# Side-chain replacements in a minibinder against an archaeal ArsR family regulator

The target is an ArsR family transcriptional regulator from a Nitrososphaeria archaeon, with the sequence: MPKGYSEPLILKTLLNAPLTVSQIERKTRIKKPTIYLSVNRLRRKGLIKAGRERRNKRWMLTQKGRIAAKNRILGERIVSRMINQLRKALSLGISMREIERMVLSKK

The starting design is a 79-residue minibinder with two helices: DLASLLRAQLRAARAIIRLQRQLDAAYDRMEDGESDEADAEVDDILSKLQDNNAIAYTIRGEFGEALRRLARRRRRRRR

Structure prediction before any mutation:
């Protein structure tokens, strides 16, 4: 798991619904000890909060957490769309060299 | 033209990535507690992200049209 990957993935996962640690583990494949550390850091940042359950509490996004999660998803979508447009350009016969020239051309 | 749209799209994407890193750093500083200054910083970064996302979305559409026009021109030359 890359350094710093767990927190963004947990935030995105919680956007769909409040989840217990076991549910987060199942959806993210992040191991429970790492989830506990990440959840504590996210809580201290004000991005998630615990539900009212006495046991197996569900973690949920705060308003700040929801904004952070949506921003991550939007950024990923923009990058993915750009990659797909470059792939389409290549499939239409625009060479990688031509694309590089476009990027490096002077004003 | 296509080169200008590509450059603008890459500029917007780089700005978004930079602002996301700044936002992460701002949230990391909030581990020490909330403040009005930290909240204002986050709000400013989020506003700039919204602006760049809107720009990127618009350019995506224009770039796609430019590519379709280029593809039609190349097909006519190959008939």

The site is largely helical. At one end, the target's R41, R44, K45, K64 and R72 face acidic binder residues. From there, a mostly nonpolar surface runs through the target's L47, I67, A68, L74, I78 and M82 to L92, I94, M102 and V103.

All structures and effects on binding described here are computed predictions, not measurements. Each trial is compared with the parent sequence, meaning the best design up to that point.

## 1. Positions 7 and 70

The binder receives two replacements, R to N at position 7 and L to G at position 70. In the parent sequence, R7 hydrogen-bonds to the backbone of target S105, and L70 packs against target I94.

The variant underperforms in silico and is discarded. Its placement on the target is too uncertain to assign contacts. Asparagine has less reach than arginine, while glycine removes a nonpolar side chain and tends to destabilize helices, so either could contribute.

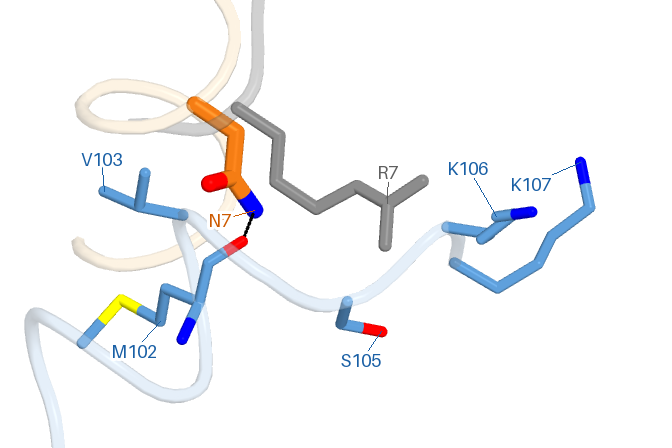
R to N at binder position 7 near target M102, V103 and S105, with the old side chain gray, the new one orange and target residues blue. Dashes in these pictures mark polar contacts in a single prediction; the text goes by what most predictions agree on, which may be fewer bonds.

## 2. Position 46

This trial replaces L with W at position 46, where the binder's second helix rests on target I67.

In silico, the replacement underperforms the parent sequence, and leucine stays. No reliable binding mode emerges. The indole ring may be too bulky for the space beside the target helix.

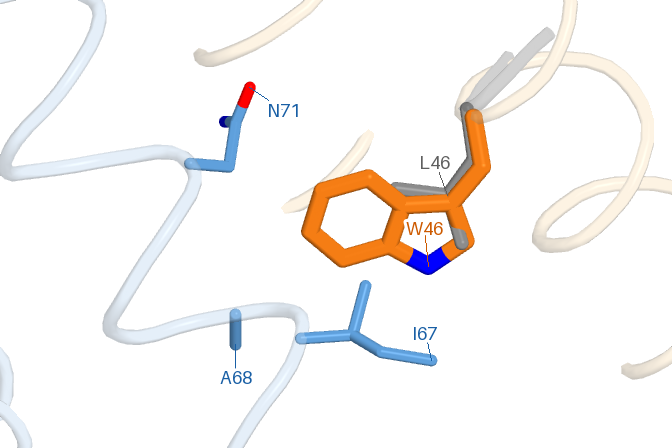
L to W at binder position 46, laid onto the parent's pose beside target I67, A68 and N71.

## 3. Position 13

The replacement is A to Q at position 13, in the binder's first helix. The alanine lies against target M82.

Glutamine underperforms in silico and is dropped. The complex is not predicted with confidence, but a polar amide is plausibly a poor match for this nonpolar surface, where it would shed water without an obvious hydrogen-bonding partner.

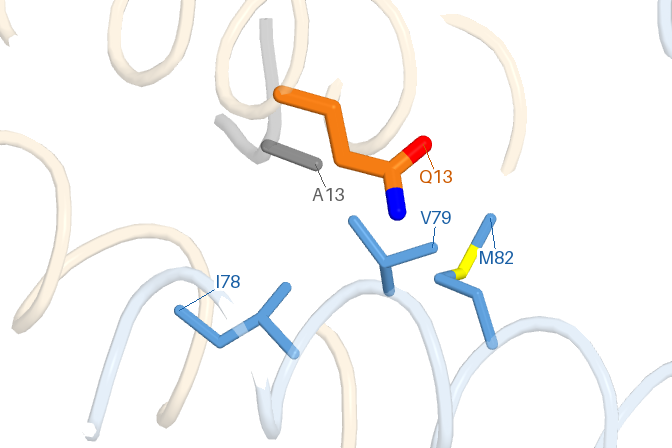
A to Q at binder position 13, with target I78, V79 and M82.

## 4. Positions 27 and 57

Two binder tyrosines change: Y to F at position 27 and Y to Q at position 57. Y27 packs against target L47 and A68, whereas Y57 only grazes target R81.

The pair outperforms the parent sequence in silico, and both are carried forward. F27 keeps the old contacts and adds target K45 and K64, while Q57 settles against target L74 and I78. Elsewhere, binder N53 gains a hydrogen bond to the backbone of target N71, and binder Q20 loses one. A ring without a hydroxyl may sit better among the lysines' hydrocarbon stems, and glutamine may fit more readily along the target helix, but their contributions cannot be separated.

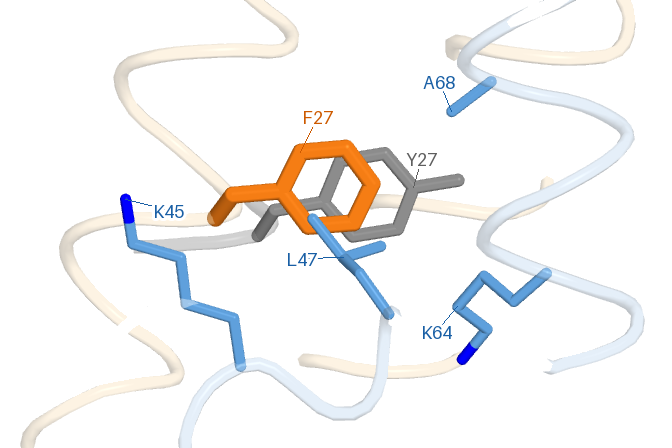
Y to F at binder position 27, among target K45, L47, K64 and A68.

## 5. Positions 9 and 31

Here Q to R at position 9 accompanies E to D at position 31. Binder Q9 touches target M82 and hydrogen-bonds to target Q85. Binder E31 lies against target R41 and K45, forming a salt bridge with R41.

This combination underperforms by a wide margin in silico and is set aside, with no dependable pose to inspect. Arginine brings positive charge toward an already basic target, and the shorter aspartate may struggle to reach target R41. Either explanation remains tentative.

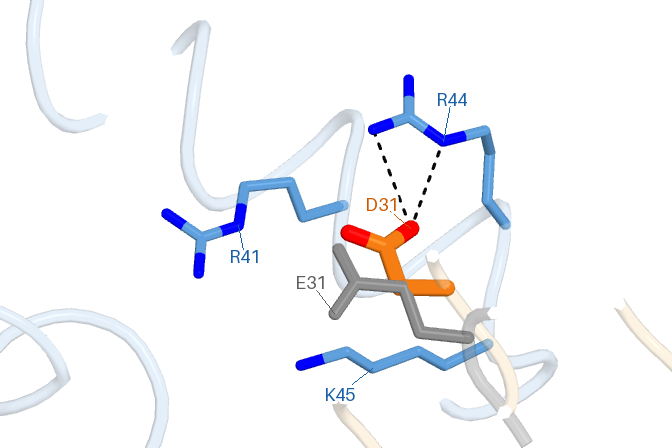
E to D at binder position 31, facing target R41, R44 and K45.

## 6. Positions 43 and 70

The replacements are D to F at position 43 and L to T at position 70. Binder D43 makes marginal contact with target K64, and binder L70 packs against target L92 and I94.

The parent sequence is retained, as the variant underperforms in silico. F43 merely brushes target I67, and T70 keeps only a faint contact with target I94. The likely cost is reduced nonpolar packing at position 70, though removing an acid near target K64 could also matter.

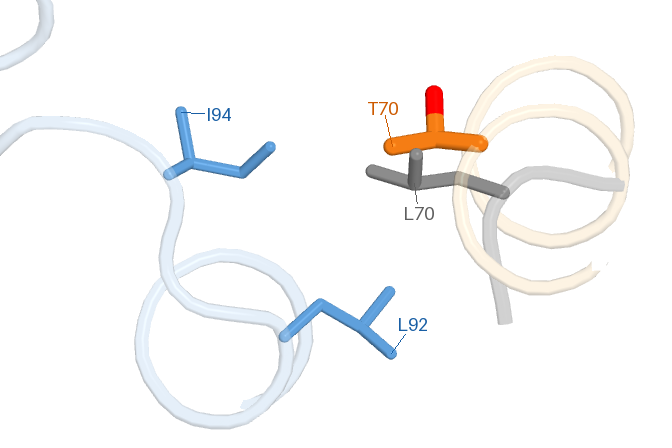
L to T at binder position 70, beside target L92 and I94.

## 7. Position 6

This trial replaces L with R at position 6. The binder's leucine nestles against target I99, M102 and V103.

Arginine underperforms in silico and is not kept. It still touches target I99 but trades M102 and V103 for L86 and M96. Its charge thus sits among nonpolar side chains with no salt bridge to compensate, which probably explains the result.

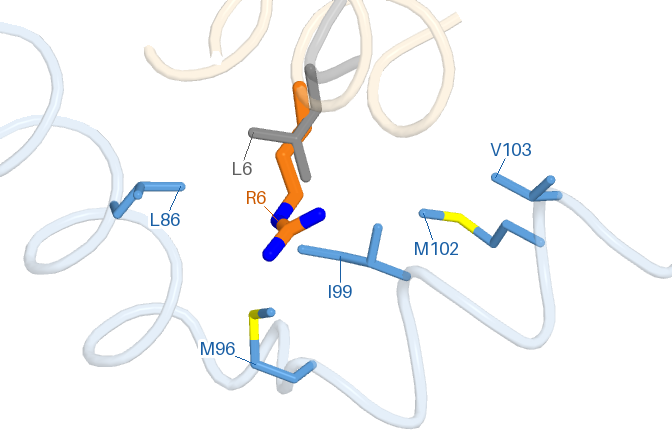
L to R at binder position 6, with target L86, M96, I99, M102 and V103.

## 8. Positions 7 and 30

The binder takes R to F at position 7 and M to Y at position 30. In the current parent sequence, R7 hydrogen-bonds to the backbone of target M102, and M30 lightly touches target R44 and K45.

Together the replacements underperform in silico, and neither is adopted. F7 leans on target K106 and cannot make the side-chain hydrogen bond, while Y30 only skims target R44, K45 and K64. Binder N53 also loses a hydrogen bond to target N71. The added rings seem to offer too little packing to offset these losses.

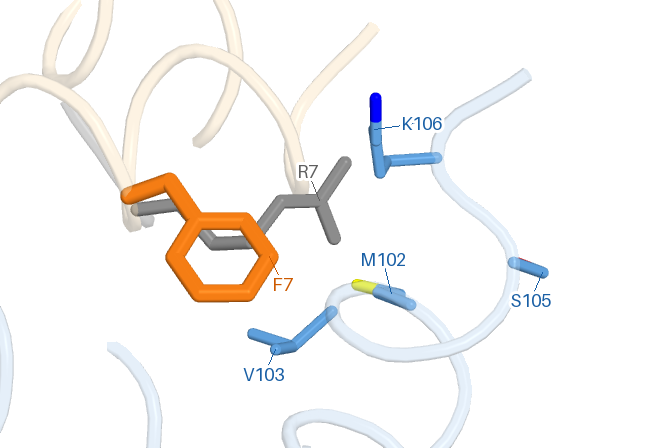
R to F at binder position 7, near target M102, S105 and K106.

## 9. Positions 7 and 67

R to L at position 7 is combined with L to E at position 67. Binder R7 donates a hydrogen bond to the backbone of target M102, and binder L67 rests on target Q85 and A89.

In silico the variant underperforms, leaving the parent sequence in place. L7 packs against target M102 and V103, and E67 forms a salt bridge with target K88. However, the old contacts at position 67 disappear, as do hydrogen bonds from binder Q9 and N53. An exposed salt bridge may be poor compensation for these interactions.

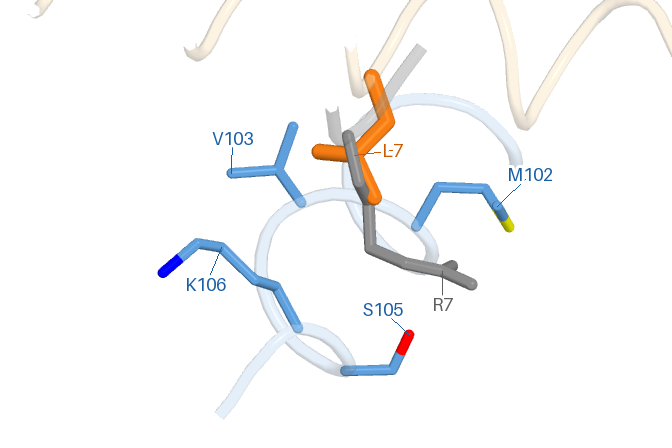
R to L at binder position 7, with target M102, V103 and S105.

## 10. Positions 13 and 74

This trial pairs A to I at position 13 with R to Q at position 74. Binder A13 now only just reaches target V79 and M82. Binder R74 lies against target L92 and hydrogen-bonds to its backbone.

The variant outperforms in silico and becomes the parent sequence. I13 packs against both V79 and M82 of the target, while Q74 preserves the arginine's contacts. Binder I16 also gains target V79, and binder A56 shifts from target I78 to M82. Fuller nonpolar packing is a plausible reason, although removing a positive charge may also help against this basic target.

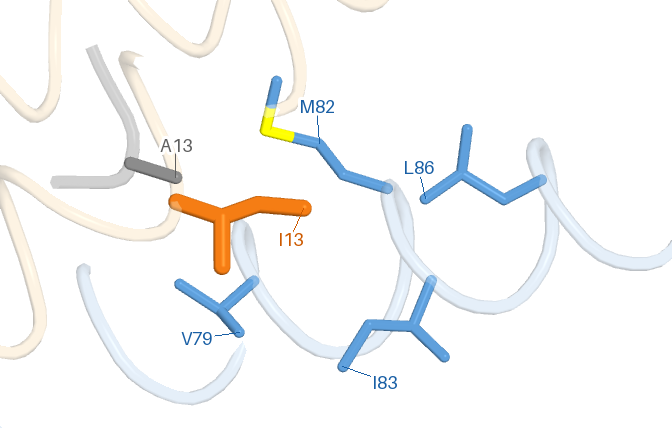
A to I at binder position 13, facing target V79, M82, I83 and L86.

## 11. Positions 43 and 70

The replacements are D to H at position 43 and L to I at position 70. In this parent sequence, binder D43 forms a salt bridge with target K64, and binder L70 contacts target I94.

The variant underperforms markedly in silico and is rejected. H43 has no persistent partner, and I70 touches target L92 instead of I94. Contacts along the binder's first helix also rearrange. The lost salt bridge and the altered branching at position 70 could each be responsible.

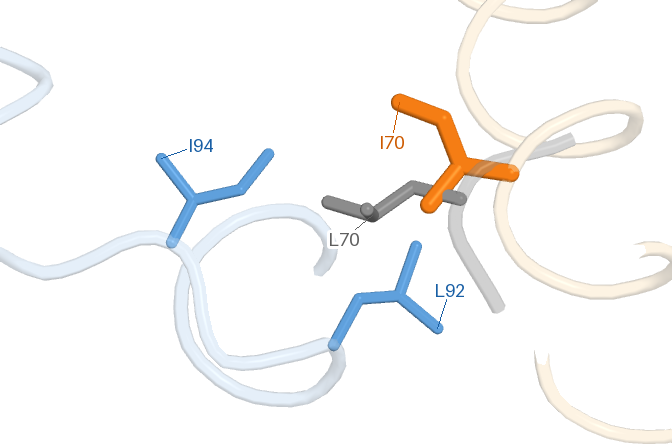
L to I at binder position 70, next to target L92 and I94.

## 12. Positions 13 and 70

Here I to L at position 13 comes with L to A at position 70. Binder I13 packs against target V79 and M82, and binder L70 against target I94.

A large gap separates the designs in silico: the variant underperforms and is dropped. L13 keeps the same partners, but A70 no longer engages the target, and binder I16 loses target G75 and V79. Shortening residue 70 is the more obvious suspect, though leucine at 13 may disturb nearby packing.

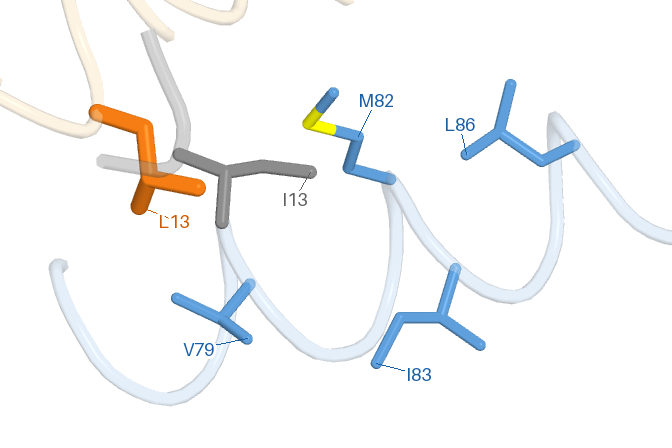
I to L at binder position 13, with target V79, M82, I83 and L86.

## 13. Position 53

This trial replaces N with H at position 53. The binder's asparagine hydrogen-bonds to the backbone of target N71 and touches target L74 and I78.

Histidine outperforms in silico and enters the parent sequence. The hydrogen bond is gone, but the ring packs across target N71, L74, G75 and I78. Nearby, binder L46 moves from target A68 to N71. The flat ring probably covers the space left open by target G75, which has no side chain, better than the smaller amide does.

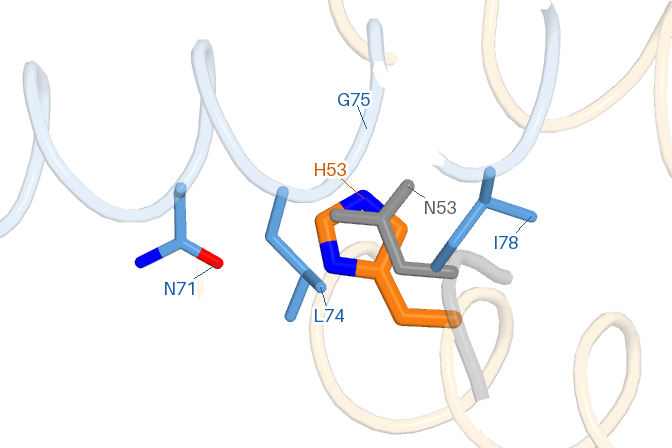
N to H at binder position 53, against target N71, L74, G75 and I78.

## 14. Positions 3 and 45

The binder receives A to R at position 3 and I to T at position 45. A3 rests on target M102, while I45 has no consistent contact with the target.

The variant performs about equally in silico, so the parent sequence stands. R3 only brushes target M102, and T45 remains unengaged. Both positions appear peripheral enough to accept polar side chains.

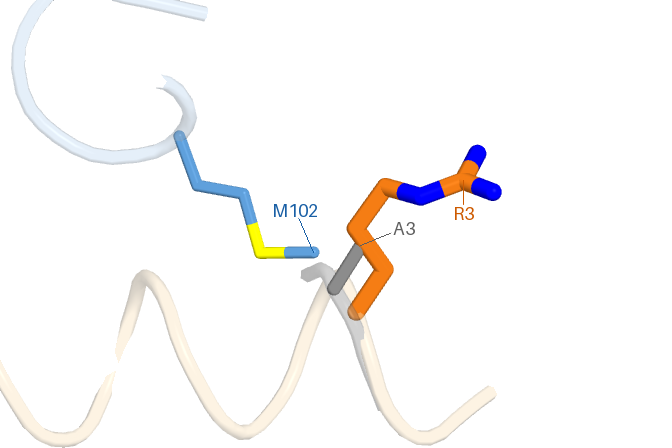
A to R at binder position 3, beside target M102.

## 15. Positions 9 and 10

Adjacent binder residues change: Q to L at position 9 and L to I at position 10. Q9 packs against target M82 and L86 and hydrogen-bonds to target Q85 and the M82 backbone. L10 touches target V103.

In silico the pair is on a par with the parent sequence, which is retained. L9 keeps the packing without the hydrogen bonds, and I10 still meets target V103. Nonpolar contact may therefore substitute for hydrogen bonding at position 9.

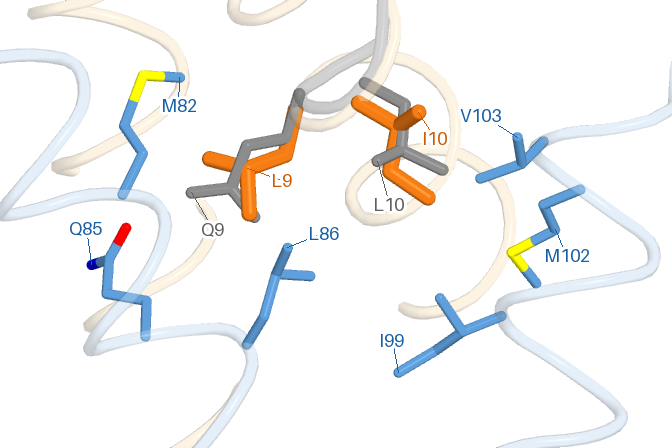
Q to L at binder position 9 and L to I at position 10, near target M82, Q85, L86 and V103.

## 16. Positions 6 and 7

L to F at position 6 is tested with R to E at position 7. Binder L6 contacts target I99 and M102. Binder R7 lies on target M102 and hydrogen-bonds to its backbone and to target S105.

Performance is essentially unchanged in silico, and neither replacement is carried forward. F6 turns to target L86, as does binder L10, while E7 makes no lasting contact. The arginine's hydrogen bonds thus seem dispensable here, perhaps offset by new packing or a more favorable overall charge.

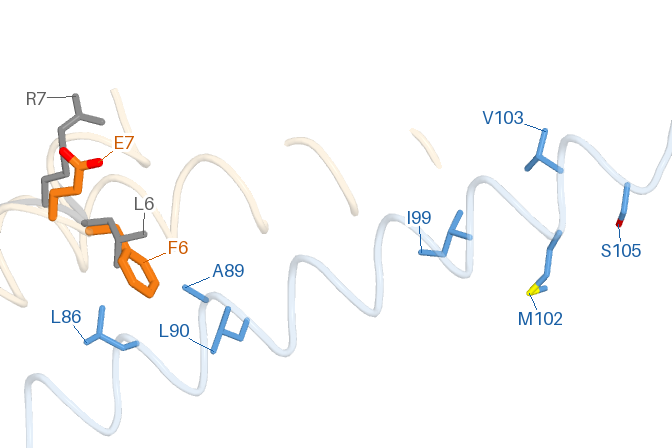
L to F at binder position 6 and R to E at position 7, near target L86, I99, M102 and S105.

## 17. Position 73

The replacement is R to S at position 73, where the binder's arginine has no regular target partner.

Serine roughly matches the parent sequence in silico and is not adopted. It also stays clear of the target, which probably accounts for the neutral result, although binder L6, R7 and L10 lose some packing.

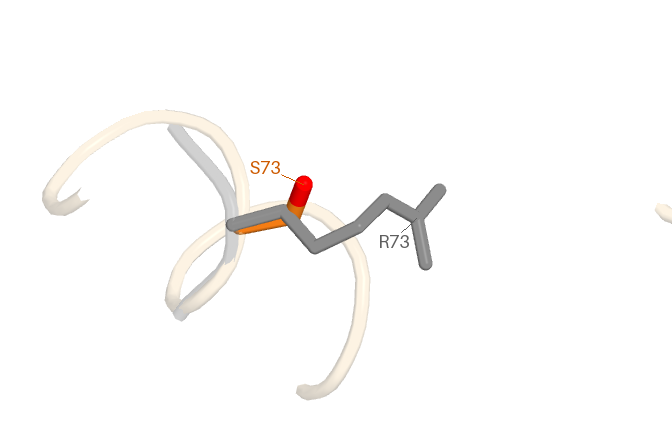
R to S at binder position 73, with no target residue close enough to be drawn.

## The resulting design and what the predictions favor

The best design overall comes from trial 13: DLASLLRAQLRAIRAIIRLQRQLDAAFDRMEDGESDEADAEVDDILSKLQDNHAIAQTIRGEFGEALRRLARRQRRRRR

It carries I13, F27, H53, Q57 and Q74. It outperforms the starting design by a wide margin in silico, and its interface is predicted with confidence.

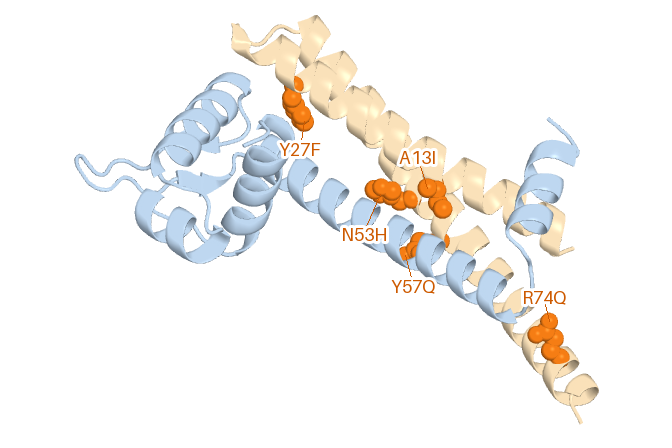
The final complex, with the target pale blue, the binder pale orange and side chains that differ from the start as orange spheres.

The predictions favor nonpolar packing along the target's helices. The best design places binder I13 and I16 against target M82 and V79, F27 against target L47 and A68, and Q57 against target I78. Histidine at binder position 53, over target G75 and its neighbors, is the only gain isolated to one replacement.

Binder position 6 favors a hydrophobic side chain, and position 46 prefers leucine to tryptophan. Leucines at binder positions 67 and 70 cover target A89, L92 and I94. Every variant replacing L70 underperforms in silico, though each carries a second replacement.

At the basic end, the favored design keeps binder D24, D28, E31, D32, E34 and D39 in salt bridges with target R72, K45, R41, R44 and K64. Binder positions 3, 45 and 73 appear permissive, and the hydrogen bonds at 7 and 9 can be spared in some combinations. The predictions argue against charge at position 6, a polar amide at 13 and excess bulk at 46, and more tentatively against shortening L70 or weakening the acidic contacts.